# Minibinder replacements against a c-type cytochrome

The target was a c-type cytochrome from Alloalcanivorax marinus.

Target sequence: MARALPDTLPALTADADTLDRGRDLYNDNCGICHGFSALGGGVVPDLRYLDEQGHQAFPAIVAGLYADKGMPSFAGDLSLEQVKAIHKYLIKRTGDLRRELQSAP

Starting binder: SHARRQLEVAMKVVRFMLENPVPRELIEAVRRNMLEFLRRAEERGDEEAVRRYREMLRELRERFGV

The predicted pose of the binder on its target:
């Protein structure tokens, strides 16, 4: 089946400053593996396609839920507030992708 | 600084890959993205970051054949 974005996204309740912090934190901490614009693939997932369970588990994933699969823990590096800012940025990026796909010829 | 944090995380990830079995596709993704970070370090004239990224890229090539 073709890869589908979720029908709904978590509510995005973030101001511009929070989204700017989230973008910077993503690029600084996640980009080496997931790519500057979250364009991963294969084993390194494209985080714009995070499904509902991934959104619910996001803090746990960043804290090391998948360390045995190659994603190191950032529990000692990132506070919960910083993880939340990254998460909000990723929700924005999924919305951006949805709008882009809806506009494509 | 963002540049210093990006370098610190790159070093953490390379160490993780050296100490743990990881899929080759992950190593290839890290190499590809590290080349982008190297290119950016070159554009801003950050000689220390350029040296560090080149060392890590060399290590990836020698240890993993990428």
């Amino acid at each position: 089946m073709a890869r589908a974005l979720p029908d709904t996204l978590p509510a995005l309740t973030a101001d511009a400053d929070t989204l700017d912090r989230g973008r910077d934190l993503y690029n600084d901490n996640c980009g080496i593996c997931h790519g500057f614009s979250a364009l991963g693939g294969g084993v390194v997932p494209d985080l714009r396609y995070l499904d509902e369970q991934g959104h619910q588990a996001f803090p746990a994933i960043v804290a090391g839920l998948y360390a045995d699969k190659g994603m190191p823990s950032f529990a000692g590096d990132l506070s919960l507030e910083q993880v939340k800012a990254i998460h909000k940025y990723l929700i924005k990026r999924t919305g951006d992708l949805r709008r882009e796909l809806q506009s494509a010829p | 600084s963002h540049a210093r944090r990006q370098l610190e995380v790159a070093m953490k990830v390379v160490r993780f890959m050296l100490e743990n079995p990881v899929p080759r596709e992950l190593i290839e993704a890290v190499r590809r993205n590290m080349l982008e970070f190297l290119r950016r370090a070159e554009e801003r004239g950050d000689e220390e970051a350029v040296r560090r990224y080149r060392e890590m890229l060399r290590e990836l090539r020698e240890r993993f054949g990428v």

All structures and binding outcomes here were computed, not measured.

## Arg5→Asn/Asn33→Gln

Binder Arg5 touched target Asp28, hydrogen-bonded to Asn29 and formed a salt bridge with Asp77; binder Asn33 hydrogen-bonded to the backbone of target Ile32 and Cys33. The candidate was predicted to bind more weakly than its parent, the best design so far. No reliable pose emerged, but losing the charge and lengthening the amide may both have hurt.

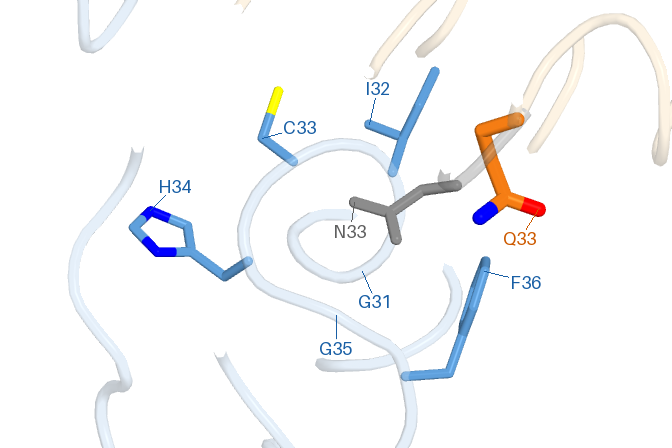
Binder Asn33→Gln near target Ile32 and Cys33, with the old side chain gray, the new one orange and target residues blue. The close-ups each come from a single predicted structure, whose polar contacts are dashed; only those that persist from model to model count as bonds in the text.

## Glu25→Leu/Asn33→Trp

Binder Glu25 lay against target Gly42 and Val43, hydrogen-bonding to the latter's backbone, while binder Asn33 held target Ile32 and Cys33. Predicted binding was weaker. The placement was uncertain, though neither bulky, hydrophobic replacement seemed likely to reproduce the polar contacts.

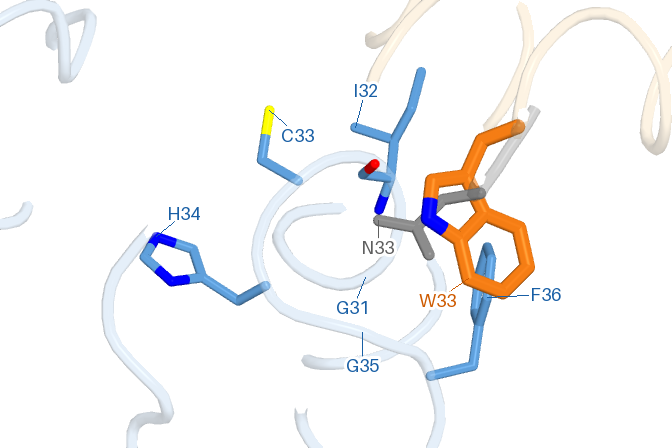
Binder Asn33→Trp near target Ile32, Cys33 and Phe36.

## Gln6→Glu/Val13→Leu

Binder Gln6 hydrogen-bonded to target Asp28, and binder Val13 rested on target Ile32 and Cys33. This pair was predicted to bind much more weakly. There was no dependable pose, but repulsion between glutamate and Asp28 was a plausible cause.

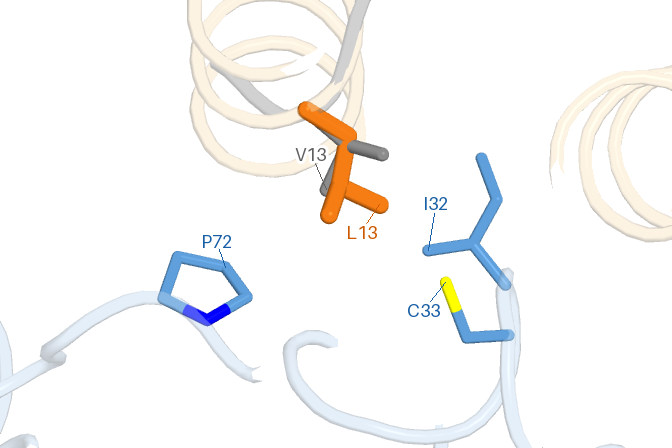
Binder Val13→Leu near target Ile32, Cys33 and Pro72.

## Lys12→Glu/Asn33→Leu

Binder Lys12 contacted the target's Ser73 backbone, Phe74 ring and Asp77 carboxylate; binder Asn33 supplied its hydrogen bonds to the target backbone. Much weaker binding was predicted. The model settled on no clear arrangement. Charge reversal probably opposed Asp77, and a leucine side chain cannot hydrogen-bond.

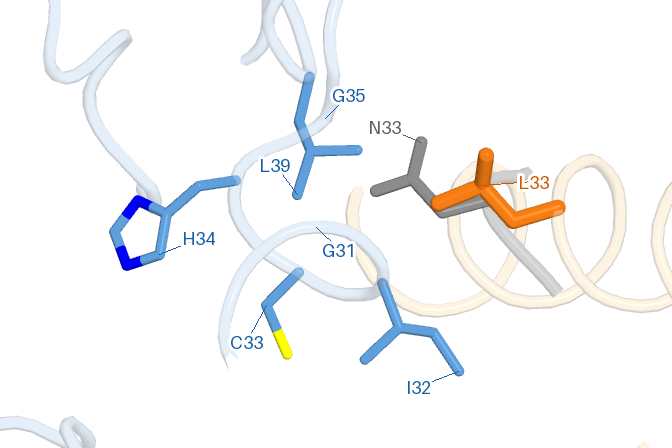
Binder Asn33→Leu near target Ile32, Cys33 and His34.

## Gln6→Glu/Phe16→Lys

Binder Gln6 met target Asp28, and binder Phe16 covered target Gly70 and Pro72. The candidate was predicted to bind more weakly, leaving the starting design as parent. Its pose was unresolved, but it likely combined acid repulsion with the loss of ring packing against proline.

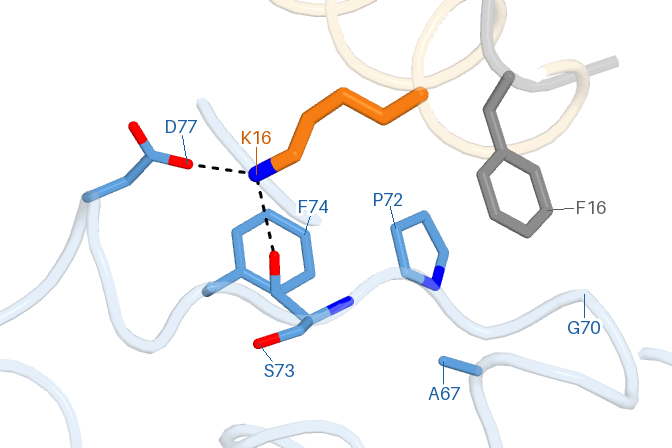
Binder Phe16→Lys near target Gly70 and Pro72.

## Gln6→Arg/Ala29→Lys

Binder Gln6 made a neutral hydrogen bond to target Asp28, while binder Ala29 touched target Val44. Predicted to bind much more tightly, this candidate became the parent. Arg6 formed a salt bridge with Asp28, and Lys29 hydrogen-bonded to the target's Cys33 backbone. Binder Asn33 gave up its own bond to Cys33 and gained contact with target Phe36. Both long, basic side chains apparently found suitable oxygen partners, although their contributions were not separated.

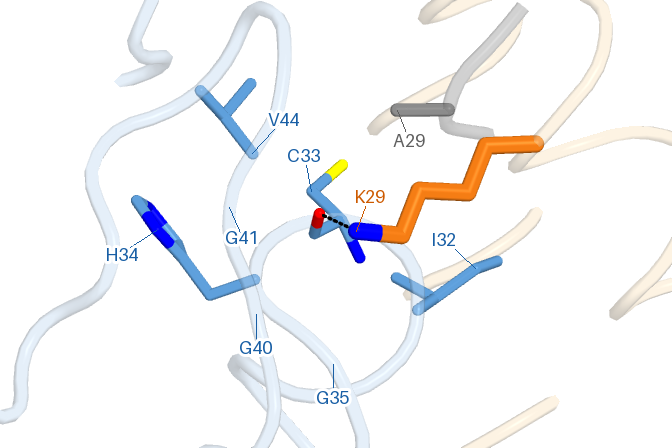
Binder Ala29→Lys near target Cys33 and Val44.

## Met11→Glu/Val22→Ala

Binder Met11, in the first helix, had no consistent target contact, and binder Val22, in the loop, only grazed target Gly70. Tighter binding was predicted, and both replacements were carried forward. Neither new residue steadily touched the target. Binder Phe16 gained contact with target Ala67, but the contacts did not clearly explain the improvement.

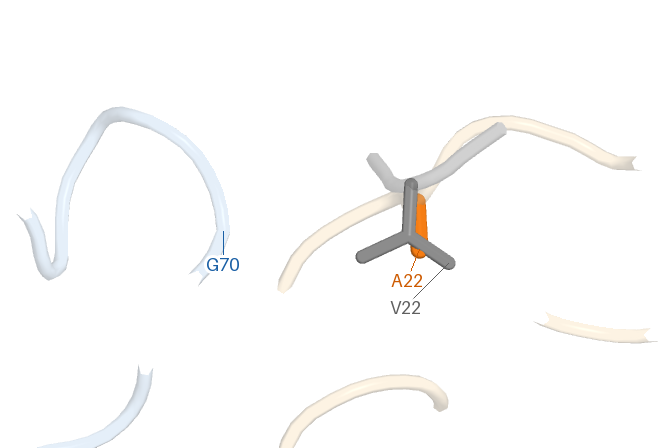
Binder Val22→Ala near target Gly70.

## Phe16→His/Lys29→Ala

Binder Phe16 spanned target Ala67, Gly70, Met71 and Pro72; binder Lys29 bonded to the target's Cys33 backbone. The pair was predicted to bind much more weakly. His16 hydrogen-bonded to the Ala67 backbone but missed Met71, while Ala29 only brushed target Ile32. The new bond apparently could not offset a smaller ring and the loss of lysine's reach.

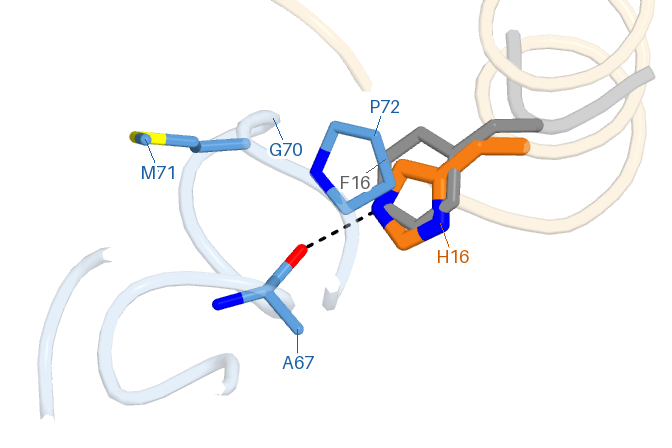
Binder Phe16→His near target Ala67, Gly70, Met71 and Pro72.

## Arg5→His/Pro23→Gln

Binder Arg5 engaged target Asp28, Asn29 and Asp77, and binder Pro23 leaned on target Val43. Predicted binding became much weaker. His5 kept the Asn29 hydrogen bond and Gln23 still touched Val43, but the Asp77 salt bridge disappeared. That loss was a likely cause, though removing proline may also have loosened the binder's loop.

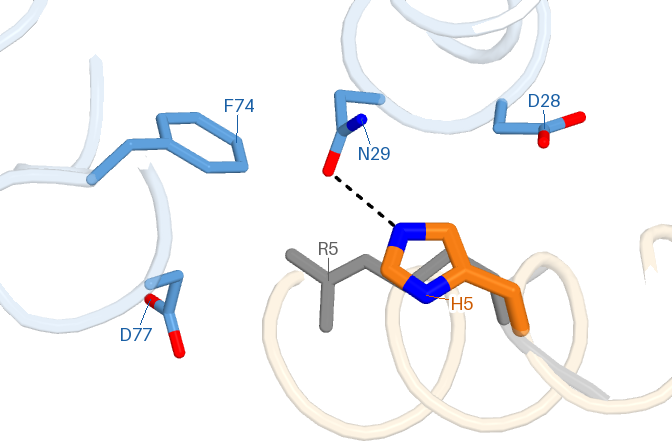
Binder Arg5→His near target Asp28, Asn29 and Asp77.

## Arg6→Phe/Val30→Ile

Binder Arg6 paired with target Asp28, and binder Val30 sat against target Ile32. This candidate was predicted to bind much more weakly. Phe6 turned to Ile32, and Ile30 extended to target Cys33, while binder Phe16 lost target Ala67 and Met71. The added hydrophobic packing seemed a poor exchange for the salt bridge.

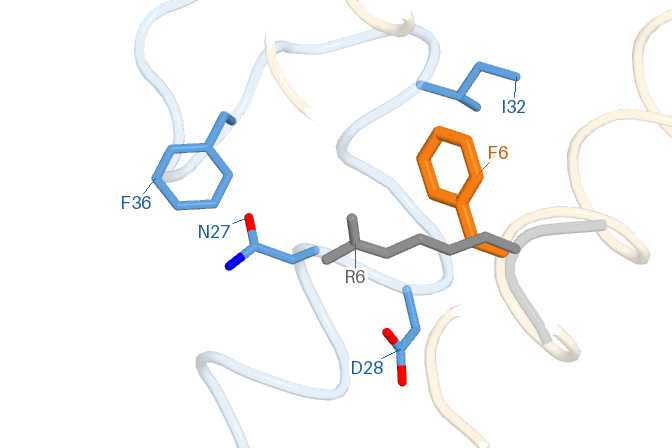
Binder Arg6→Phe near target Asp28 and Ile32.

## Arg6→Leu/Met34→Asp

Binder Arg6 neutralized target Asp28, whereas binder Met34 scarcely reached target Ile32. The prediction was for much weaker binding. Leu6 touched target Asp28 and Phe36 without pairing the charge, and Asp34 made no lasting target contact. Besides the missing salt bridge, aspartate may have destabilized the binder's second helix.

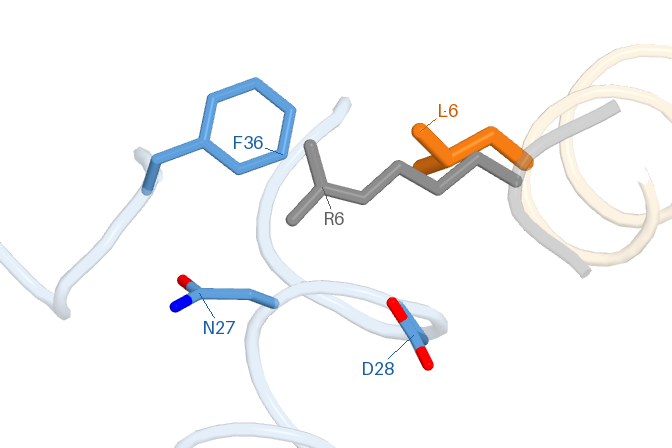
Binder Arg6→Leu near target Asp28 and Phe36.

## Arg6→Gln/Leu26→Ala

Binder Arg6 bridged to target Asp28, and binder Leu26 nestled against target Cys33, Val43 and Val44. Together the replacements were predicted to bind much more weakly. Gln6 restored the original neutral bond, Ala26 hardly reached the valines, and binder Lys29 switched from the target's Cys33 backbone to Gly41. Both charge pairing and hydrophobic filling probably suffered.

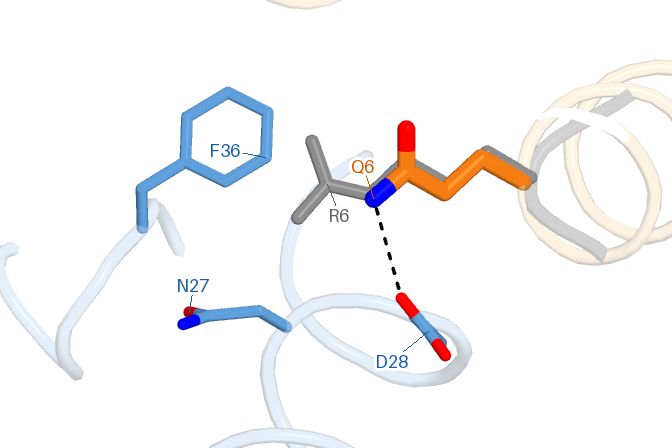
Binder Arg6→Gln near target Asn27, Asp28 and Phe36.

## His2→Asn/Val13→Ile

Binder His2 touched target Asp24 and hydrogen-bonded to Asp28; binder Val13 contacted target Cys33. The candidate was predicted to bind more tightly and became the parent. Asn2 made a backbone hydrogen bond with Asp28, and Ile13 reached target Pro72 as well as Cys33. Isoleucine may have filled that space while preserving valine's branching, which the earlier leucine lacked, but neither was tested alone.

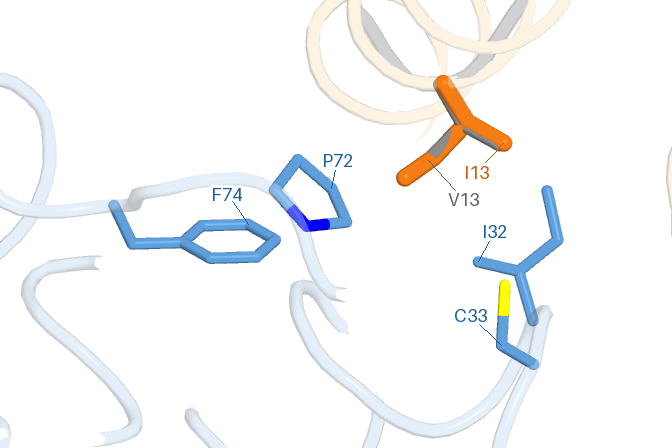
Binder Val13→Ile near target Cys33 and Pro72.

## Arg6→His/Asn33→Met

Binder Arg6 held target Asp28, while binder Asn33 bonded to the target's Ile32 backbone and touched Phe36. Much weaker binding was predicted. His6 hydrogen-bonded to the target's Asn27 backbone, and Met33 lay against target Ile32, Cys33 and Val43, while binder Leu26 lost target Cys33 and Val44. These new contacts apparently did not make up for the salt bridge and asparagine's hydrogen bond.

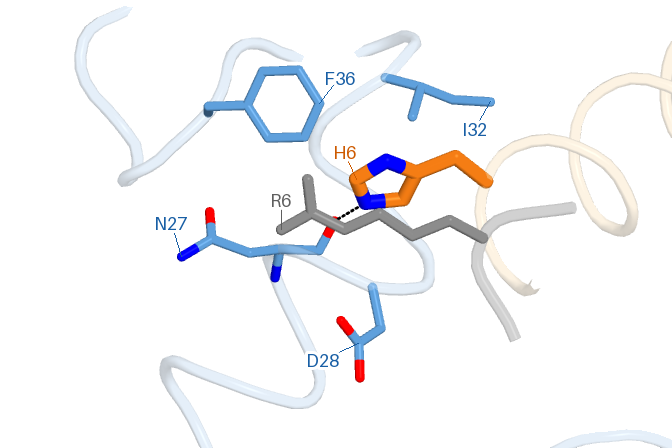
Binder Arg6→His near target Asn27, Asp28 and Phe36.

## Arg5→Ile/Ala10→Pro

Binder Arg5 linked target Asn29 and Asp77, and binder Ala10 lightly touched target Ile32. The pair was predicted to bind much more weakly. No trustworthy pose was obtained. Isoleucine could not supply arginine's polar bonds, and proline probably disrupted the first helix.

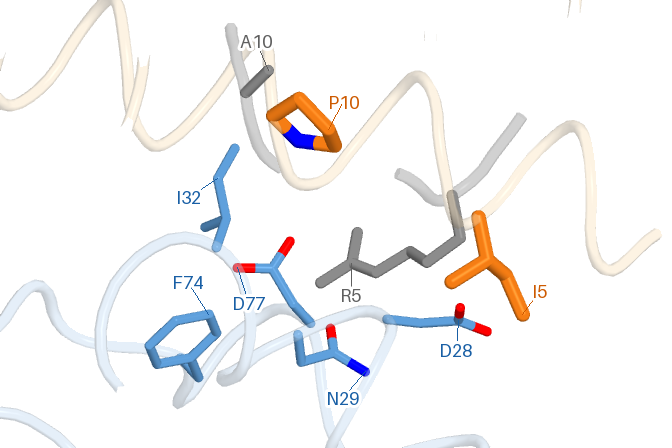
Binder Arg5→Ile/Ala10→Pro near target Asn29, Ile32 and Asp77.

## Ala10→Asn/Leu26→Ile

Binder Ala10 sat at the edge of target Ile32, and binder Leu26 fitted against target Cys33, Val43 and Val44. Predicted binding was much weaker, so the parent stayed. With the pose uncertain, the cause remained open: asparagine favors helices less than alanine does, and isoleucine may not have matched leucine's reach.

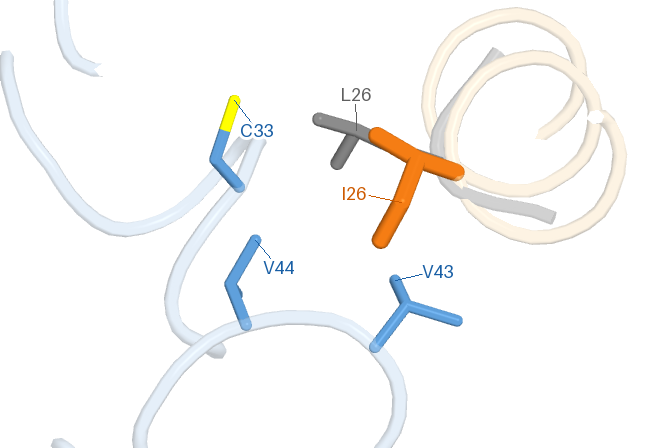
Binder Leu26→Ile, laid onto the parent's pose, near target Cys33, Val43 and Val44.

## The final design

The best design carried His2→Asn/Gln6→Arg/Met11→Glu/Val13→Ile/Val22→Ala/Ala29→Lys. It was predicted to bind much more tightly than the starting binder, with a confidently modelled interface.

Final binder: SNARRRLEVAEKIVRFMLENPAPRELIEKVRRNMLEFLRRAEERGDEEAVRRYREMLRELRERFGV

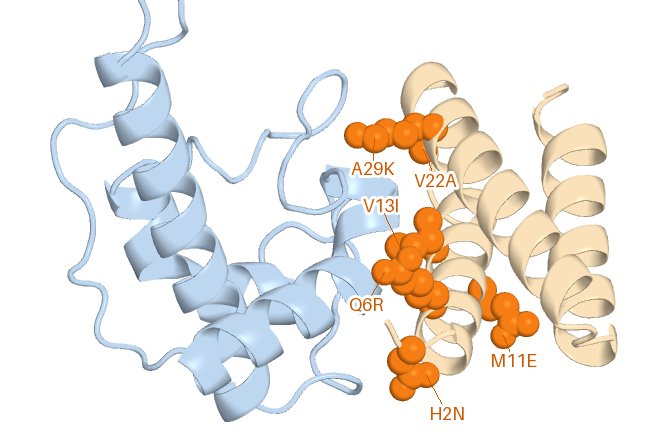
The final complex, with the target pale blue, the binder pale orange and side chains that differ from the start as orange spheres.

## What the predictions favored

The predictions favored basic residues along the binder's first helix: Arg6 facing target Asp28, and Arg5 and Lys12 facing target Asp77. Beside them, they favored hydrophobic cover, with binder Ile13 on target Cys33 and Pro72, and binder Phe16 on target Gly70 and Pro72.

On the second helix, binder Leu26 filled the patch at target Cys33, Val43 and Val44, while binder Val30 and Phe37 met target Ile32 and Phe36, respectively. The target's exposed backbone suited hydrogen-bond donors, with binder Lys29 reaching Cys33 and the compact binder Asn33 reaching Ile32.

The predictions argued against acids opposite the target's aspartates, trading salt bridges for hydrophobic contact, replacing binder Phe16, Leu26 or Asn33, and placing proline within a helix. Because every candidate carried paired replacements, these preferences for individual positions remained inferences.